Researcher: The target is a DUF2171 domain-containing protein from Kocuria.

Target sequence: MSGYTPGERREHHRTLHTAREVTADHTGHLVSVATTDRTSRGFLQAVATDGDFVRLDLQVRDGRVLPVWVQQDTAVLVHRTRQQDNRKDRT

Starting binder: EEDFDLFEEILFLYTRAFNFVKSYLSEDDKKEIMSEFFRTTKYFDDERELAKLVFAFFVNLIKKVKNNPEARKYARYLFGEFLRIVRRRLQ

Co-folded model of the target and the binder:
Amino acid sequence: MSGYTPGERREHHRTLHTAREVTADHTGHLVSVATTDRTSRGFLQAVATDGDFVRLDLQVRDGRVLPVWVQQDTAVLVHRTRQQDNRKDRT
Amino acid sequence: EEDFDLFEEILFLYTRAFNFVKSYLSEDDKKEIMSEFFRTTKYFDDERELAKLVFAFFVNLIKKVKNNPEARKYARYLFGEFLRIVRRRLQ
Repeated sequence: MSGYTPGERREHHRTLHTAREVTADHTGHLVSVATTDRTSRGFLQAVATDGDFVRLDLQVRDGRVLPVWVQQDTAVLVHRTRQQDNRKDRT
Repeated sequence: EEDFDLFEEILFLYTRAFNFVKSYLSEDDKKEIMSEFFRTTKYFDDERELAKLVFAFFVNLIKKVKNNPEARKYARYLFGEFLRIVRRRLQ
């Protein structure tokens, strides 16, 4: 009886953080963040803090890495999905 | 691509509402709203869980700005958009 050790790890589809709580441990995960104008989604490549703002560097579907600046209290959704090195593929 | 799922659409409405309205709120009201929104375990397997959280956020936000017509009008507009999405997508 026992697939998992209780309490050791939970892999939920999504977790909700403030941007301040996003760290390097979240790199490689798909993240979604909304600003006043739009929602951005991409694989987190880097995070940096500058005063009350956080920069999330997201690799979007066409491969570009775009910086998204948000206030530190902005909600960020971290998905379980991780970036894969090579393909992933089909089927 | 911009094929966002329901989690992201709901998060977008939360973010627009809070970012617009927070300039009309006291620091204590902002802290209360943030505390309530991020209070508990912040993981989700089901869009209904996030929808319940954002519903409570909108109710609380509208109460906090009931004496400011401009903020209340915008919060109510976005709450209406939120309810339309929930009704259409979550029954």

Modeller: No binder here has been made or tested; structures and binding effects alike are predictions.

Researcher: Binder F38, in helix 2, rests against target L16, H17, T18 and A75. What does F38->L do to affinity?

Modeller: It reduces predicted affinity. Leucine keeps those contacts except A75, and binder F44 loses its backbone hydrogen bond with target R14. The ring probably spans this patch better. The starting design remains the reference.

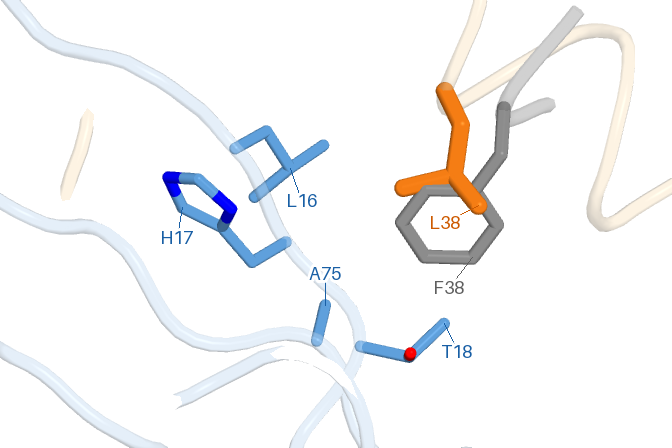
F38->L beside target L16, H17, T18 and A75, with the old side chain gray, the new one orange and target residues blue. The close-ups each come from a single predicted structure, whose polar contacts are dashed; a bond that most other predictions lack is treated as absent in the text.

Researcher: Binder F7, in helix 1, lies against target R14 and L77. Does F7->E hurt or help?

Modeller: It helps predicted binding. Glutamate keeps both contacts and forms a salt bridge with R14, while binder L11 settles against target V33, A34 and L77. Either the charge pairing or the closer fit could contribute. This variant becomes the reference.

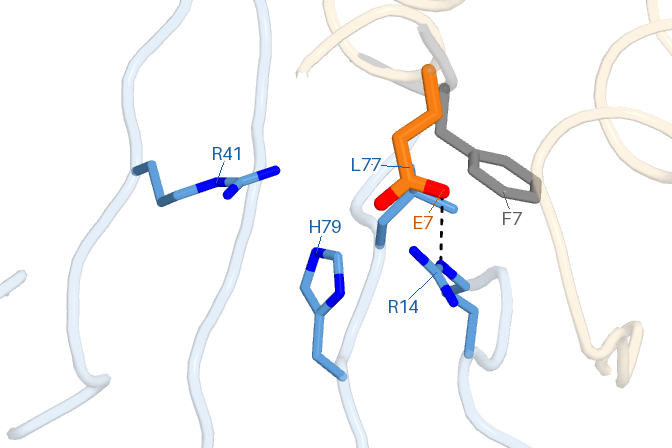
F7->E with target R14, R41, L77 and H79.

Researcher: Binder F4, in the opening loop, now has no lasting target contact. Does F4->E leave binding unchanged?

Modeller: Yes, predicted binding is about the same. Glutamate finds no steady partner either, so the reference keeps F4.

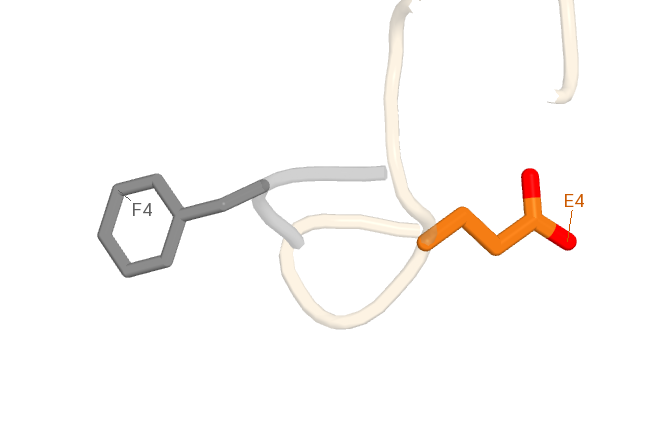
F4->E, with the old binder overlaid on the new pose and no target residue close enough to draw.

Researcher: Binder loop residue F44 touches target R14, and their backbones share a hydrogen bond. What does F44->A do?

Modeller: It sharply reduces predicted affinity. Alanine only grazes target H12, and the binder shifts. The ring may hold this loop where the backbones can pair.

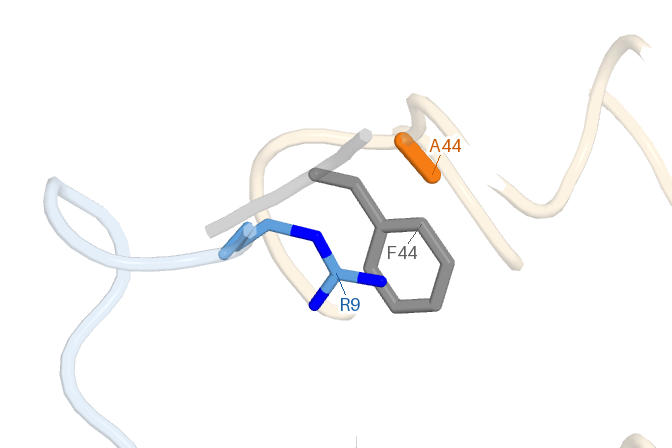
F44->A near target R9, with the old binder overlaid on the new pose.

Researcher: Binder N19, in helix 1, just brushes target T36 and Q71. Say whether N19->Q hurts or helps.

Modeller: It helps in the predictions. Glutamine lies against T36 and hydrogen-bonds to target D73, probably because its extra methylene brings the amide within reach. The reference now carries E7 and Q19.

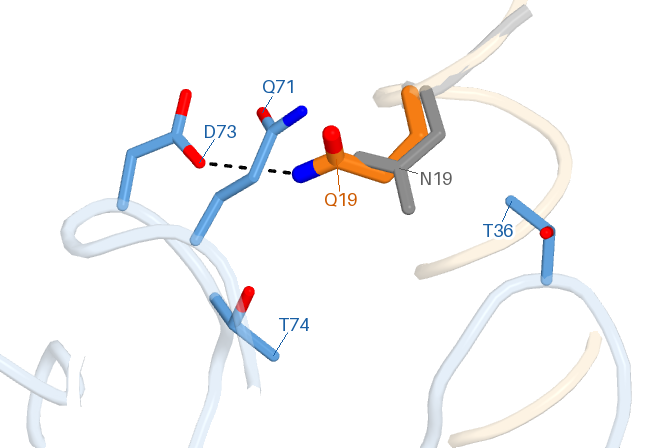
N19->Q with target T36, Q71, D73 and T74.

Researcher: Binder loop residue D45 makes a backbone hydrogen bond to target R14. Is binding unchanged by D45->E?

Modeller: Yes, essentially, as modelled. The bond survives, which makes sense for a contact that depends little on side-chain length. D45 stays.

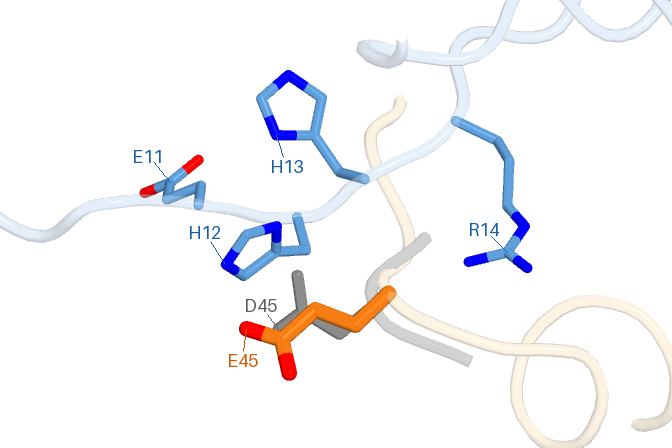
D45->E with target E11, H12, H13 and R14.

Researcher: Binder F18, in helix 1, makes only glancing contact with target D73. How does F18->L affect affinity?

Modeller: Predicted affinity falls steeply, and no reliable pose emerges. So slight a contact doesn't explain that; the ring may support the binder's own fold.

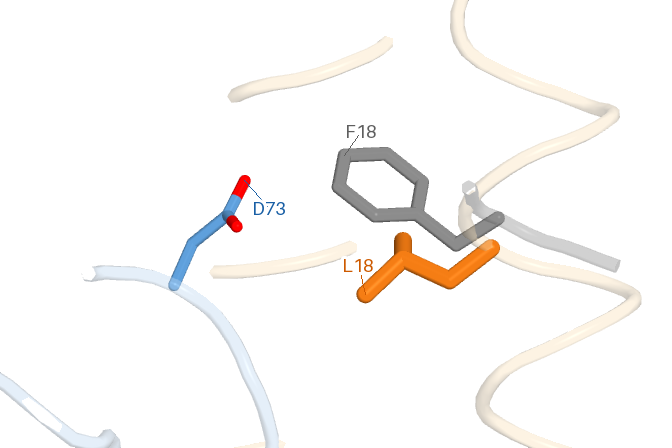
F18->L with target D73.

Researcher: Binder L11, in helix 1, sits against target S32, V33, A34 and L77. Does L11->D help or hurt?

Modeller: It hurts predicted binding badly, leaving the binder's placement uncertain. That strand surface is mostly nonpolar, and burying a carboxylate there would likely cost water contacts with little in return.

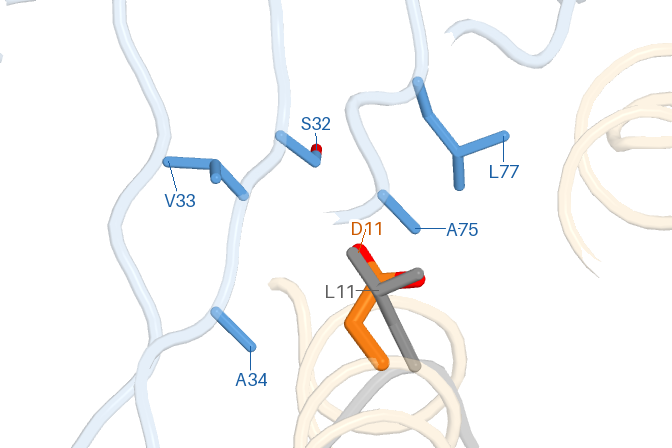
L11->D overlaid on the earlier design's pose, with target S32, V33, A34, A75 and L77.

Researcher: Binder F37, in helix 2, leans on target L16. Does F37->Y leave binding as it is?

Modeller: No, predicted binding goes far down. Tyrosine hardly reaches L16, binder L11 loses target L77, and binder E8 loses target T39. The added hydroxyl may not fit in this nonpolar spot.

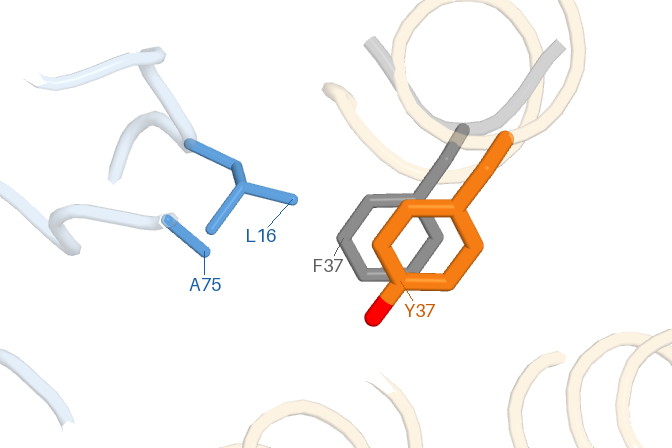
F37->Y with target L16 and A75.

Researcher: Binder T15, in helix 1, meets target A34 and T35. What does T15->A do to affinity?

Modeller: It greatly reduces it in the model. The pose moves, and alanine only skims target A75. Threonine's small branch probably helps seat the helix.

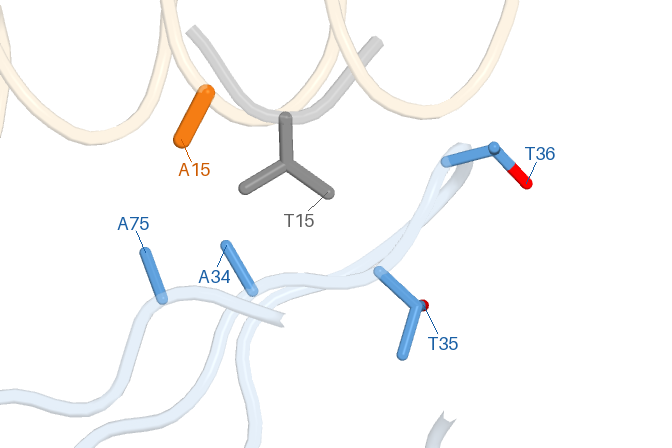
T15->A with target A34, T35, T36 and A75.

Researcher: Binder loop residue K42 lightly touches target R14, T15 and L16. Does K42->V hurt or help?

Modeller: Neither, by prediction. Valine's backbone hydrogen-bonds with that of L16, without a clear gain. The lysine side chain seems dispensable, but the reference keeps it.

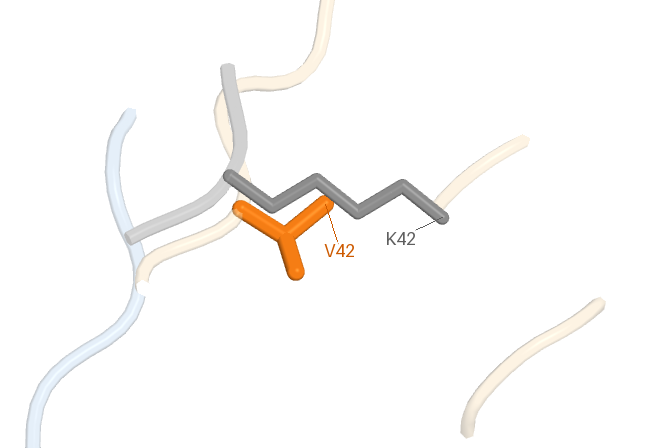
K42->V, with no target residue near enough to draw.

Researcher: Binder F12, in helix 1, covers target A34 and the stretch from T36 to T39. Does F12->R leave binding unchanged?

Modeller: No, computed binding drops a long way. Arginine retains A34, R38 and T39 but loses T36 and D37. A flexible, charged chain probably covers this turn less well than a flat ring, and target R38 may repel it.

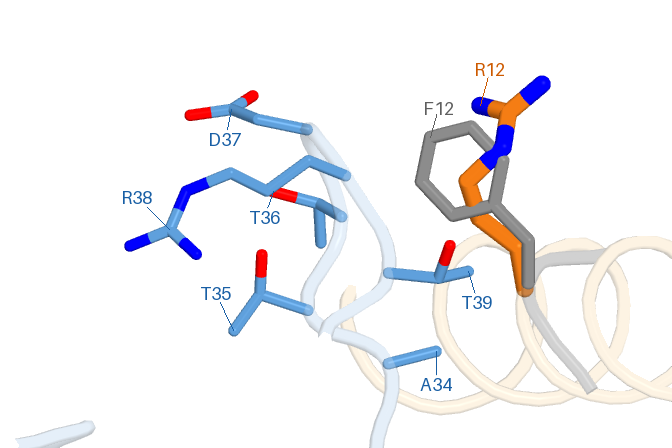
F12->R with target A34, T35, T36, D37, R38 and T39.

Researcher: Binder E7 touches target R14 and L77 and forms a salt bridge with R14. What does E7->L do?

Modeller: It leaves predicted affinity about where it is. Leucine keeps both contacts, and binder D5 takes up a salt bridge with R14. Position 7 apparently needn't supply the charge itself. The reference keeps E7.

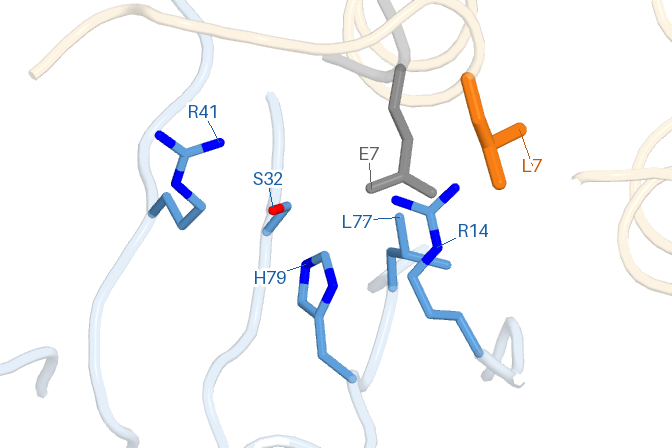
E7->L with target R14, S32, R41, L77 and H79.

Researcher: In the present reference, binder F44 contacts target R14, L16 and L77 and pairs backbones with R14. Does F44->E help or hurt?

Modeller: It hurts predicted binding. Glutamate holds no steady contact. Binder Y43 moves onto R14 and L77, and binder T41 pairs backbones with L16, which may partly make up for the missing ring.

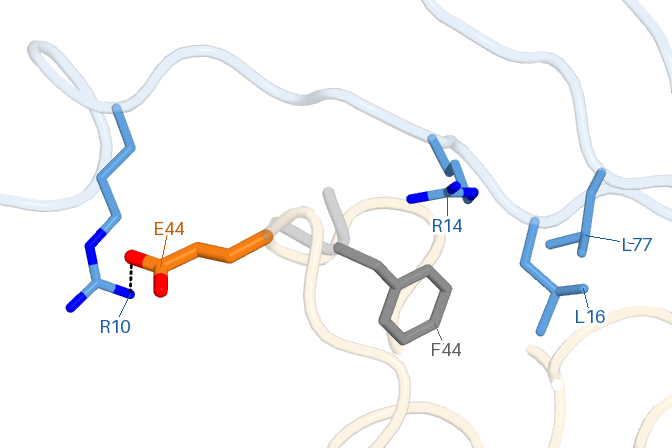
F44->E with target R10, R14, L16 and L77.

Researcher: Back at binder E7, which lies by target L77 and pairs with R14, does E7->K leave binding unchanged?

Modeller: No, predicted binding falls heavily, with no dependable pose. Lysine would put positive charge beside R14, so repulsion is a plausible cause.

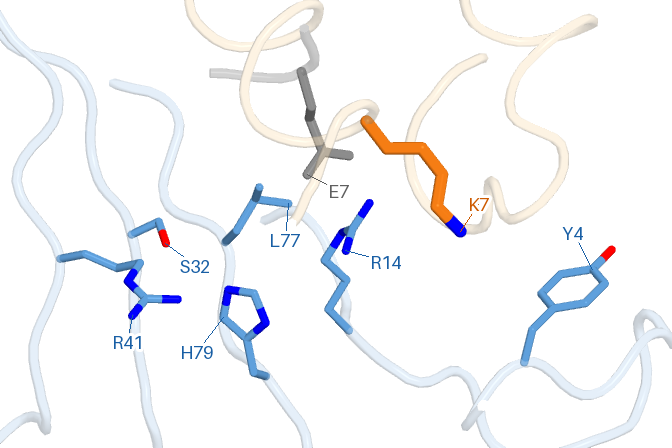
E7->K with target Y4, R14, S32, R41, L77 and H79.

Researcher: What does F44->Q do to affinity, replacing the binder's ring against target R14, L16 and L77?

Modeller: It strongly reduces predicted affinity. Glutamine has a backbone hydrogen bond to R14 but none of the ring's packing, and binder Q19 loses its bond to target D73. A backbone bond alone seems insufficient.

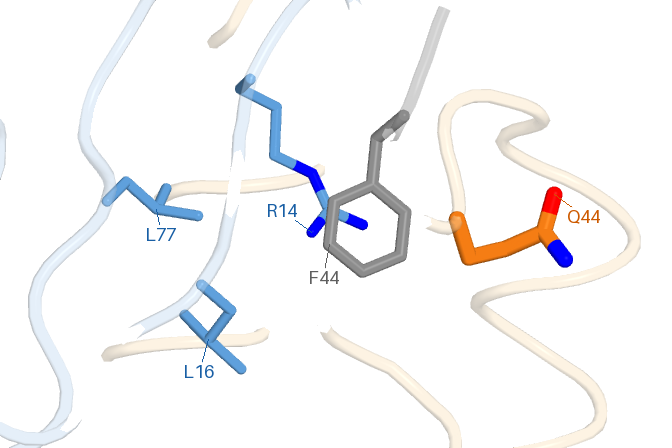
F44->Q with target R14, L16 and L77.

Researcher: And at that same ring, does F44->K hurt or help?

Modeller: It hurts severely in the predictions. Lysine makes no lasting contact, and binder E8 loses its packing against target T39 and R41. Alanine, glutamate, glutamine and lysine all fall short, suggesting a need for nonpolar bulk.

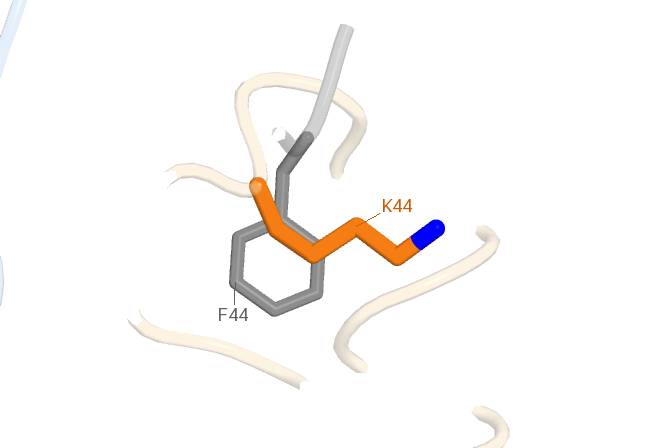
F44->K, with the old binder overlaid on the new pose and no target residue close enough to draw.

Researcher: Binder T15 sits against target A34 and T35. Is binding unchanged by T15->M?

Modeller: No, modelled binding goes far down. Methionine rests on target A75 instead, and the binder moves. Since both smaller and longer side chains displace the pose, the site probably suits threonine's size and shape.

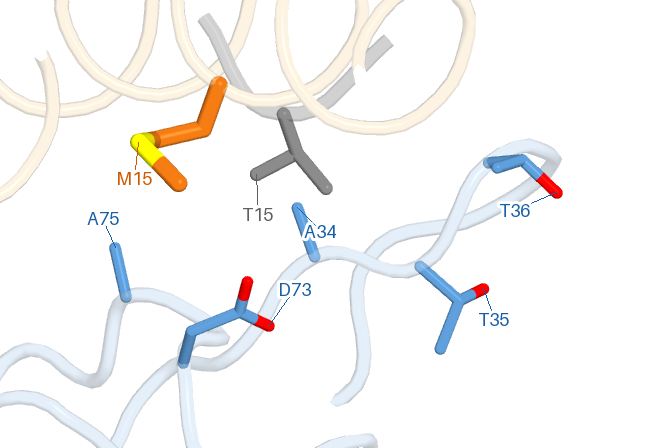
T15->M with target A34, T35, T36, D73 and A75.

Researcher: What does E7->W do, in place of the binder glutamate beside target R14 and L77?

Modeller: It markedly reduces predicted affinity. Tryptophan touches both but cannot form the salt bridge, and binder E8 loses packing on target T39 and R41. Leucine manages without that bridge, so bulk is the likelier problem, consistent with phenylalanine also trailing glutamate.

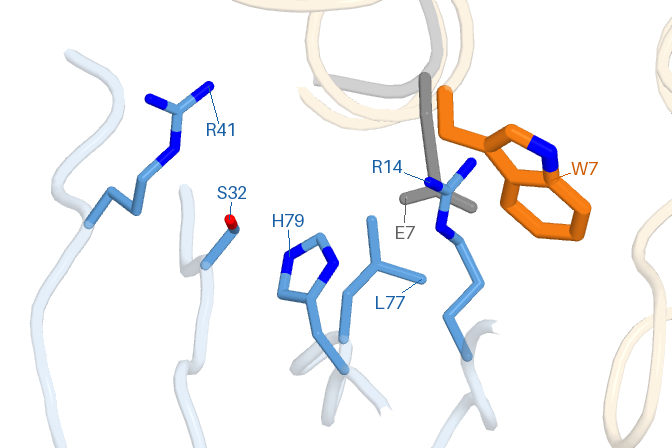
E7->W with target R14, S32, R41, L77 and H79.

Researcher: Which design is best overall?

Modeller: The one carrying F7->E and N19->Q. It is predicted to bind far better than the start, with a confidently modelled interface.

Final binder: EEDFDLEEEILFLYTRAFQFVKSYLSEDDKKEIMSEFFRTTKYFDDERELAKLVFAFFVNLIKKVKNNPEARKYARYLFGEFLRIVRRRLQ

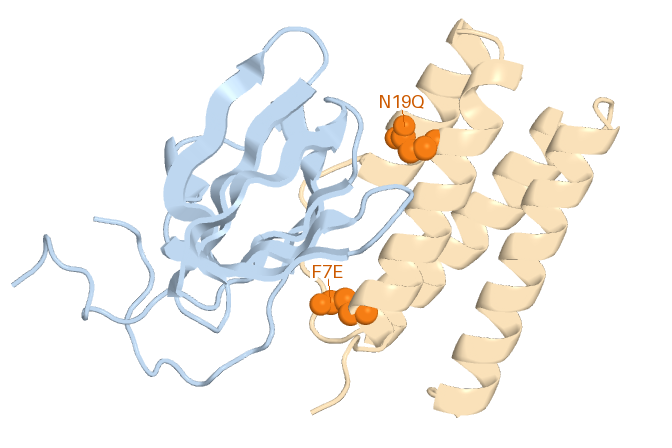
The final complex, with the target pale blue, the binder pale orange and the side chains that differ from the start as orange spheres.

Researcher: What does this target want from a binder?

Modeller: The predictions favor nonpolar packing across its strands, with polar contacts around the edges. In binder helix 1, that means leucine at 11 against target V33, A34 and L77, phenylalanine at 12 over the target's T36 to T39 turn, and compact threonine at 15. Binder phenylalanines at 37, 38 and 44 gather around target L16, with F44 also pairing backbones with target R14. Binder F18 is worth keeping despite its slight contact.

Binder position 7 favors a medium-sized glutamate or leucine beside target R14, and position 19 a glutamine that reaches target D73. Binder E8 and K22 form salt bridges with target R41 and D73 respectively, though no swap probes them. Binder positions 4, 42 and 45 tolerate the swaps tried.

The predictions argue against positive charge at binder positions 7 and 12, large rings at 7, an acid at 11, resizing 15, a hydroxyl at 37, shrinking the rings at 18 and 38, and small or polar side chains at 44.